# Nanobody changes against a RelE/ParE family toxin

The target is a RelE/ParE family toxin from a type II toxin-antitoxin system in Flavobacteriaceae, possibly a single domain of the protein. The site combines a strand and adjoining loop with neighbouring helical surfaces. All structures and binding effects here are computed predictions, so they may be mistaken.

Target sequence: MGFKVLMLREAVVELHVAECYFASKNLSREFLNDFARQLQFLKTTPYSFQVRYRGIRTLNFEQFNYSIHYKVDEEEVVIYRILNQRQNF

Starting nanobody: EVQLLESGGGLVQAGDSLRLSCAASGRTSSILIMGWFRQAPGKEREFVAAISWSSGSTYYADSVKGRFTISRDNAKNTVYLQMNSLKPEDTAIYYCAASDIEFAGGDEFSFLYDYWGQGTQVTVSS

Predicted structure:
């Protein structure tokens, strides 16, 4: 059936801050579309992405330098962070 | 894939009550949160209330707490907004919104909702 996705508050705020930044550049729609594409993978195949640290997996945006940091617990995906990739080198 | 239809708006006097409805159709099994936003002329869209389908938890903007109540009818895939003690500043177009993900806080951010109704006008005269 798919995975239920829950965004934690810190991730929601981080996505909002990023969206606002890209809105000032007329790119917020493209940014949020990229997020929506990644979210679709989390709903369907969340185990396909590498575990990086403490059971946390990361999934990169396709066209923006951002990553979704998440865990999978049974049939639930919990998104902990949405971070600029320069922080993850 | 999800369609939202608001109803129940109208013209009322300050102090009156009004009940808005939002019926969901289509792939309604994917909906995890439904809520209401409003937009007054010349202002940005603002959050009013939301309800989680999984938990039944409700969330309200400070400006409407104690006056508005959000509720749901599971059998009809419908949410309601009971608006009591209406004020002229409640005048706005009220939009129903839905999301297929859940938030631990942040229900007030409109960009997180993927499905939107067309809106229903509420006008409160003094």

Numbering runs sequentially along each chain, without an antibody numbering scheme.

CDR3 supplied most of the starting interface. Its Glu102 and Ala104 formed backbone hydrogen bonds along the target's Val5 to Arg9 stretch, while its Ile101, Phe109 and Phe111 covered largely hydrophobic patches. The binder's Asp100 and Glu102 formed salt bridges with target Lys43 and Lys4, respectively. Each mutant was built on, and compared with, the working design, meaning the best one so far.

## S54R and A104D

This pair was predicted to be beneficial. In CDR3, Asp104 gained a salt bridge with target Arg9, keeping alanine's backbone hydrogen bond to Met7 but losing the one to Arg9. In CDR2, Ser54 had grazed target Lys4, whereas Arg54 found no stable partner. Neither change was tested alone, so the credit could not be assigned. Both entered the working design.

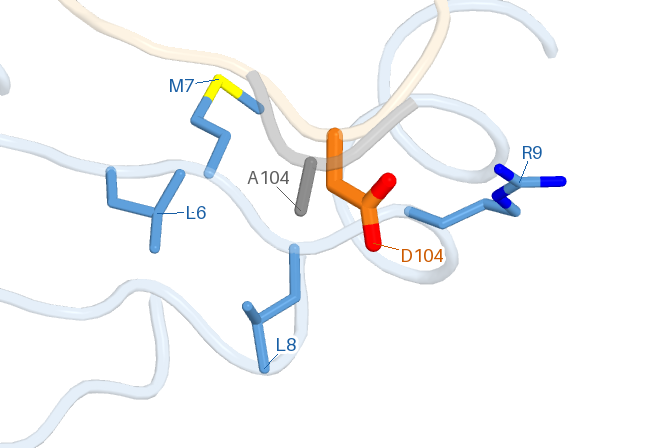
A104D beside target Met7, Leu8 and Arg9, with the old side chain gray, the new one orange and target residues blue. These views use one predicted model apiece and draw its polar contacts as dashes; some don't hold up in repeat predictions, and the text doesn't count them.

## L32K and I101V

Together, these changes were predicted to be severely damaging, and no reliable complex emerged. The binder's Leu32, in CDR1, had rested against target Lys4, so a lysine there might have met charge repulsion. Valine also shortened the side chain facing target Val5, Met7 and Leu39. Both changes were dropped.

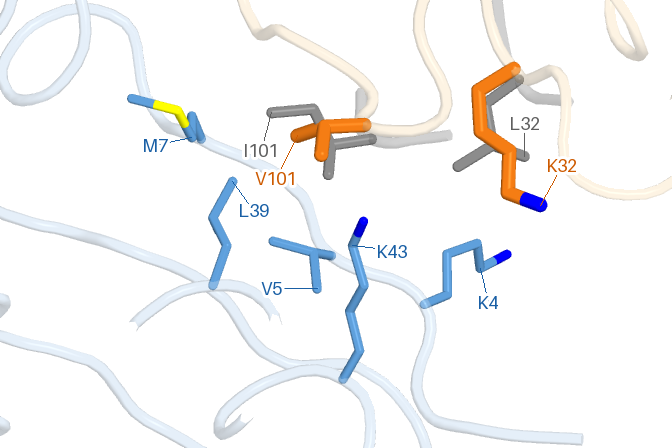
L32K and I101V with target Lys4, Val5, Met7 and Leu39.

## D104N and G106A

The predicted effect was strongly deleterious. Neutral Asn104 lost the salt bridge and packing with target Arg9, while Ala106 pressed against target Val12, which glycine had only brushed. New contacts from binder Gly105 to Arg9 and binder Leu112 to Val12 did not rescue the mutant. The added methyl group may have restricted a loop that needed glycine's flexibility.

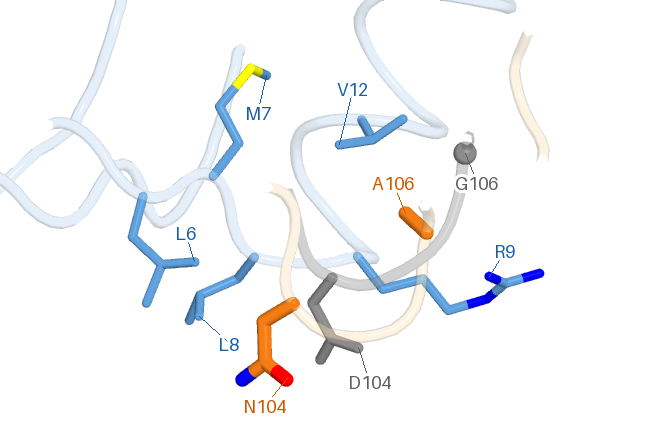
D104N and G106A near target Arg9 and Val12.

## D104Y and F111L

This mutant was predicted to be damaging. Tyr104 gave up the salt bridge but reached target Leu6 and regained the backbone bond to Arg9. Leu111 retained target Leu15 and His16 and touched Glu19, but lost target Leu32, suggesting that an aromatic ring filled this helical patch better. Extra packing by binder Leu112 on target Met7 and Val12 was not enough to keep the pair.

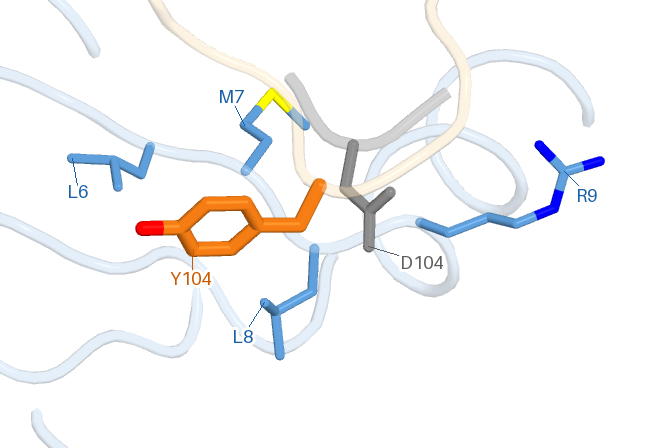
D104Y alongside target Leu6, Met7, Leu8 and Arg9.

## D100Y, F103L and F111Y

The three changes were predicted to be highly deleterious, leaving the binding mode uncertain. Tyrosine removed the charge that had paired Asp100 with target Lys43. The mutant also lost the Phe103 ring, which had lightly touched target Leu6, Met7 and Val12, and added a hydroxyl at 111. The missing salt bridge was a plausible cause, though not an isolated one.

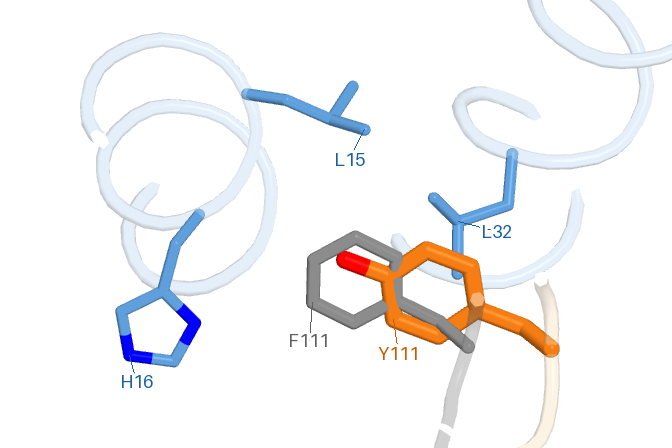
F111Y with target Leu15, His16 and Leu32.

## S29N and F103Y

A strongly damaging effect was predicted for this pair. In CDR1, Asn29 skimmed target Lys4 just as serine had. Tyr103 made firmer contact with target Met7 and Val12 than phenylalanine did. A hydroxyl can be costly among nonpolar groups, but the contacts alone did not explain so large a setback.

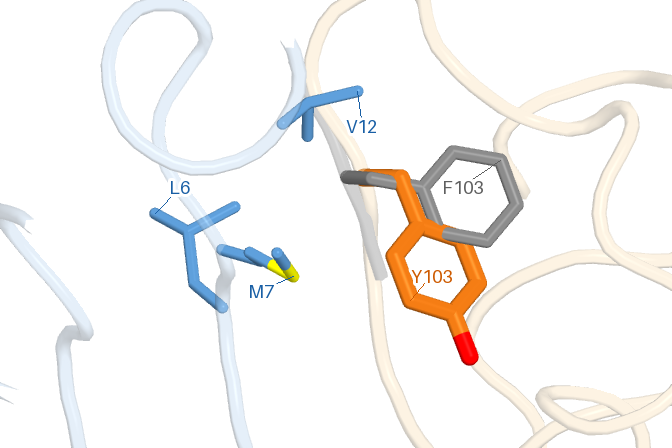
F103Y next to target Leu6, Met7 and Val12.

## S52N, I101V and F109Y

This combination was predicted to be neutral. Val101 kept isoleucine's contacts with target Val5, Met7 and Leu39, and Tyr109 kept phenylalanine's with Val12 and His16. Position 52 in CDR2 stayed out of steady contact. Valine's acceptability here pointed toward L32K as the likelier problem in the earlier pair. The working design stayed unchanged.

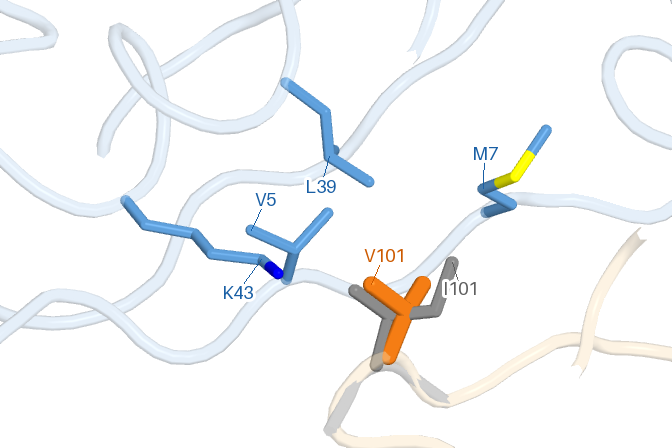
I101V facing target Val5, Met7 and Leu39.

## D104W and G106W

The two tryptophans were predicted to be severely deleterious, and the binder could not be placed with confidence. They replaced the aspartate paired with target Arg9 and the glycine beside target Val12. Since tyrosine at 104 had still allowed a defined complex, crowding at 106 was a reasonable suspicion.

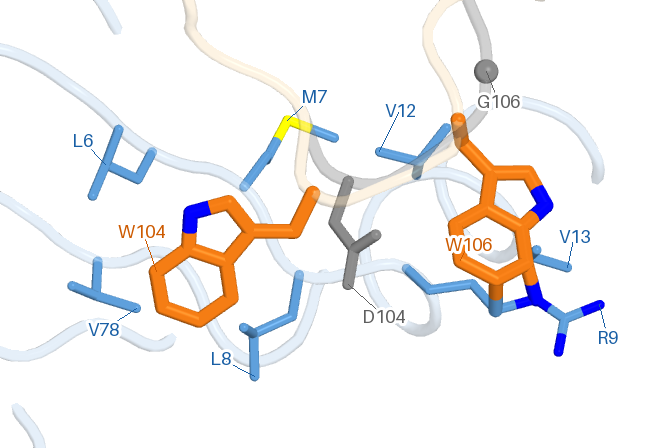
D104W and G106W near target Leu8, Arg9, Val12 and Val13.

## I101Q, E102W and F103V

These adjacent changes were predicted to be very damaging, with no dependable binding geometry. Glutamine brought a polar amide to the hydrophobic patch of target Val5, Met7 and Leu39. Tryptophan added bulk where Glu102 had paired with the target strand, and valine removed the ring at 103. Any of these could have disturbed the strand pairing.

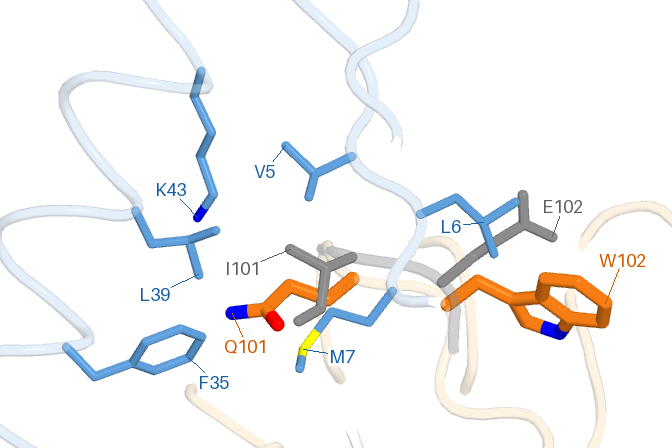
I101Q and E102W laid onto the working design's pose, with target Val5, Leu6, Met7 and Leu39.

## F103G, F111D and L112V

Here the prediction was strongly deleterious, and no convincing complex formed. Aspartate put a charge where Phe111 had covered target Leu15, His16 and Leu32, probably an expensive place to shed water. The other changes trimmed Phe103 and Leu112, both of which had sat loosely against target Met7 and Val12.

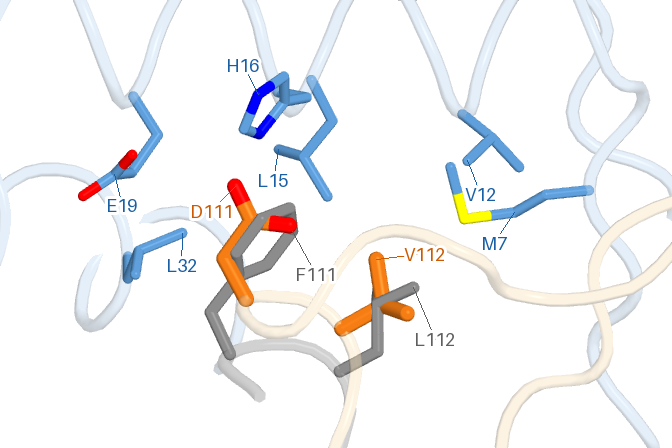
F111D and L112V with target Met7, Val12, Leu15, His16 and Leu32.

## L32I and D104A

The mutant was predicted to be deleterious. The binder's Ile32 lost leucine's contact with target Lys4. Ala104 kept the backbone bond to target Met7 and packing with Leu8 and Arg9, but had no charge for a salt bridge. Binder Glu108 took over that pairing and Gly105 hydrogen-bonded to Arg9, so the lost CDR1 contact may have mattered. Neither change was kept.

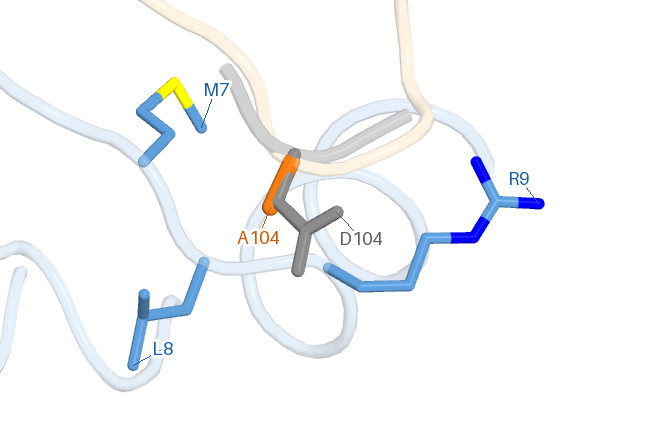
D104A beside target Met7, Leu8 and Arg9.

## I101V and E102K

These changes were predicted to be damaging. Lys102 preserved glutamate's backbone bonds to target Val5 and Met7, which need no particular side-chain charge. However, Val101 lost Met7, and the binder's Leu32 lost target Lys4. Because I101V had been tolerated in another combination, the charge reversal near Lys4 was the likelier cause.

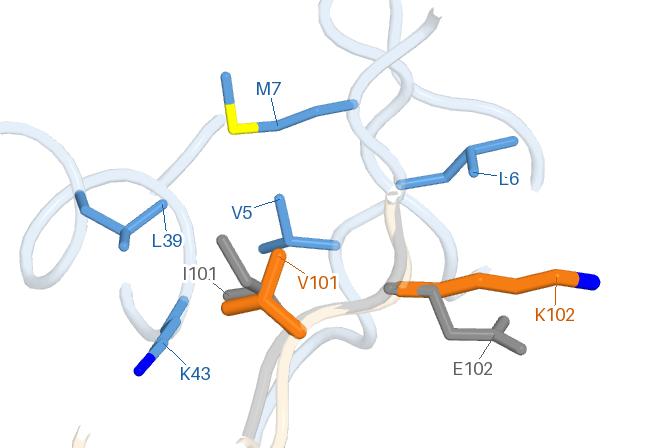
I101V and E102K along target Val5, Leu6, Met7 and Leu39.

## F111Y

On its own, this change was predicted to be advantageous. Tyrosine maintained the ring's packing with target Leu15 and Leu32, added contact with Glu19, and hydrogen-bonded to His16. It apparently suited a hydrophobic patch with a polar rim. This also suggested that D100Y or F103L had driven the earlier triple mutant's decline. Tyr111 joined the working design.

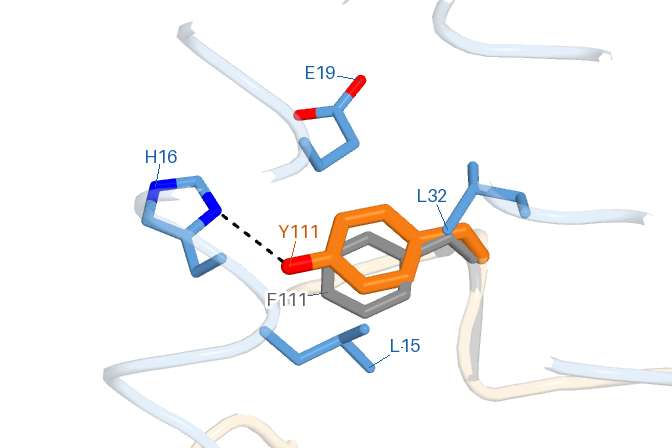
F111Y among target Leu15, His16, Glu19 and Leu32.

## D104R, F109Y and D114N

This set was predicted to be beneficial. Arg104 surrendered the salt bridge, yet lay along target Leu6, Leu8 and Arg9 and kept the backbone bond to Met7. An acid was therefore not required at 104, and arginine's long aliphatic stem may have offered useful packing. Tyr109 still covered target Val12 and His16, while Asn114 lost aspartate's faint contact with target Lys43. All three were carried forward, with their individual contributions unresolved.

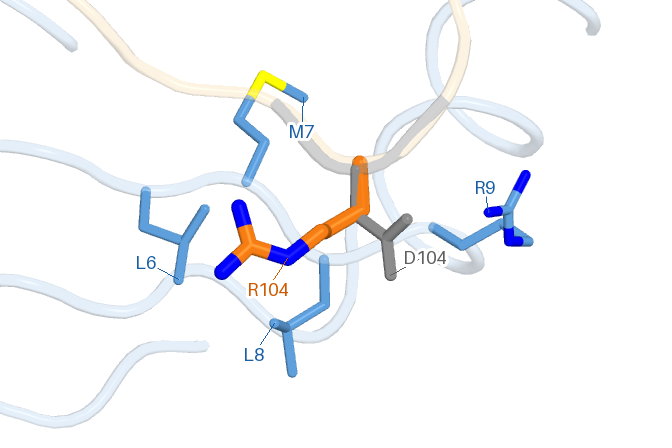
D104R against target Leu6, Met7, Leu8 and Arg9.

## F103K, Y111W and N114D

The predicted outcome was severely damaging, without a trustworthy placement of the binder. Lysine introduced charge near target Leu6, Met7 and Val12. Tryptophan enlarged the ring at 111 and removed the hydroxyl available to target His16. N114D merely restored a previously accommodated residue, making it the least likely culprit.

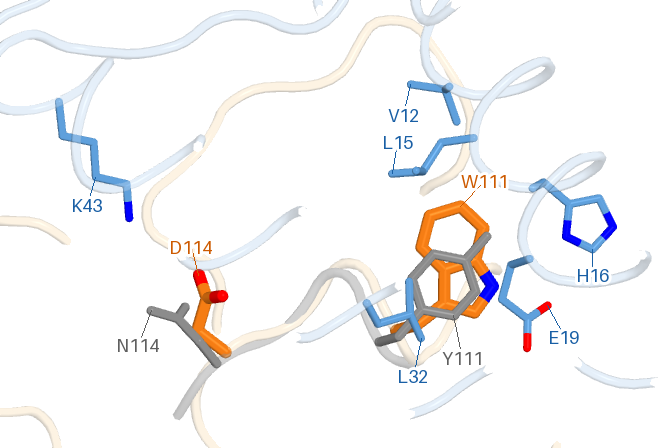
Y111W and N114D with target Leu15, His16, Glu19, Leu32 and Lys43.

## S52N and W53L

This CDR2 pair was predicted to be advantageous. Neither position held a steady target contact before or after, so direct contacts did not explain the gain. An indirect effect on loop shape was possible. Both changes became part of the working design.

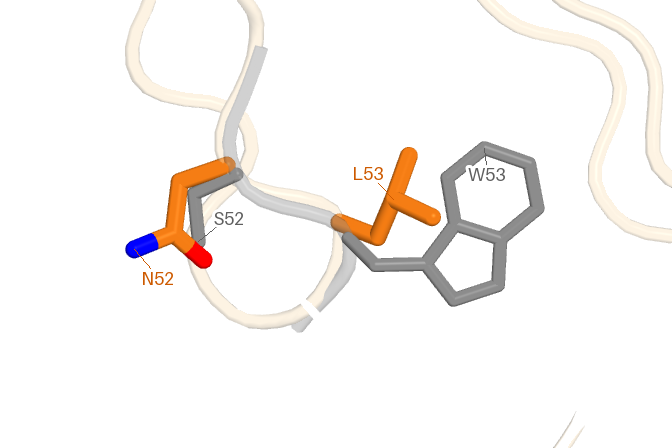
S52N and W53L, with no target residue close enough to be drawn.

## Y109W and Y111F

The pair was predicted to be deleterious. Trp109 added target Val13 to the existing Val12 and His16 contacts. Phe111 kept the hydrophobic packing but lost the hydrogen bond to target His16 and the contact with Glu19. This agreed with the earlier isolated preference for tyrosine at 111, and both changes were discarded.

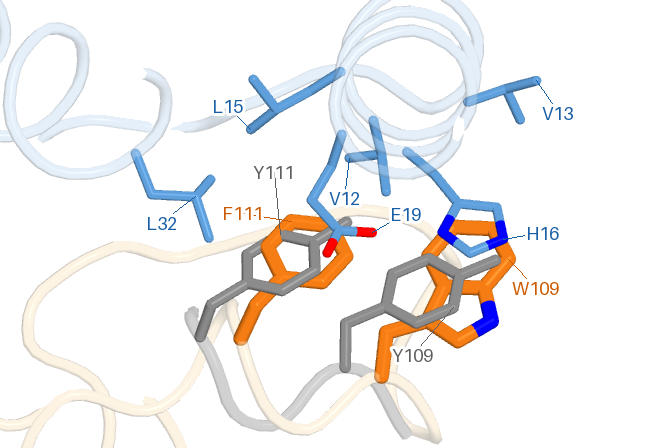
Y109W and Y111F near target Val12, Val13, Leu15, His16 and Glu19.

## The resulting design

The best design carried S52N, W53L, S54R, A104R, F109Y, F111Y and D114N. It was predicted to be far better than the start, with a confidently modelled interface. In this complex, the binder's Arg54 formed a salt bridge with target Glu76, which also lay close to the like-charged binder Glu102.

Final nanobody: EVQLLESGGGLVQAGDSLRLSCAASGRTSSILIMGWFRQAPGKEREFVAAINLRSGSTYYADSVKGRFTISRDNAKNTVYLQMNSLKPEDTAIYYCAASDIEFRGGDEYSYLYNYWGQGTQVTVSS

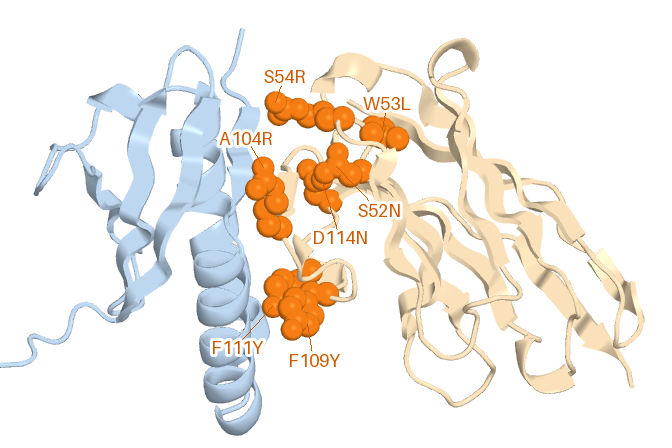
The final complex, with the target pale blue, the binder pale orange and side chains that differ from the start as orange spheres.

## What the target wants from a binder

The predictions favor a CDR3 that pairs its backbone with target Val5 and Met7 through binder positions 102 and 104. Around that pairing, they favor aspartate at 100 for target Lys43, a branched hydrophobic residue at 101 for Val5, Met7 and Leu39, and glutamate at 102. Position 104 appeared more flexible, with both aspartate and arginine occurring in improved designs.

On the helical surface, they favor phenylalanine or tyrosine at binder position 109 over target Val12 and His16. The best-supported choice is tyrosine at 111, which covered target Leu15 and Leu32 while hydrogen-bonding to His16.

The predictions argue against replacing the binder's Leu32, Phe103 or Gly106, reversing the charge at 102, or putting leucine, aspartate or tryptophan at 111. These cautions are less certain, because each came from mutants carrying more than one change.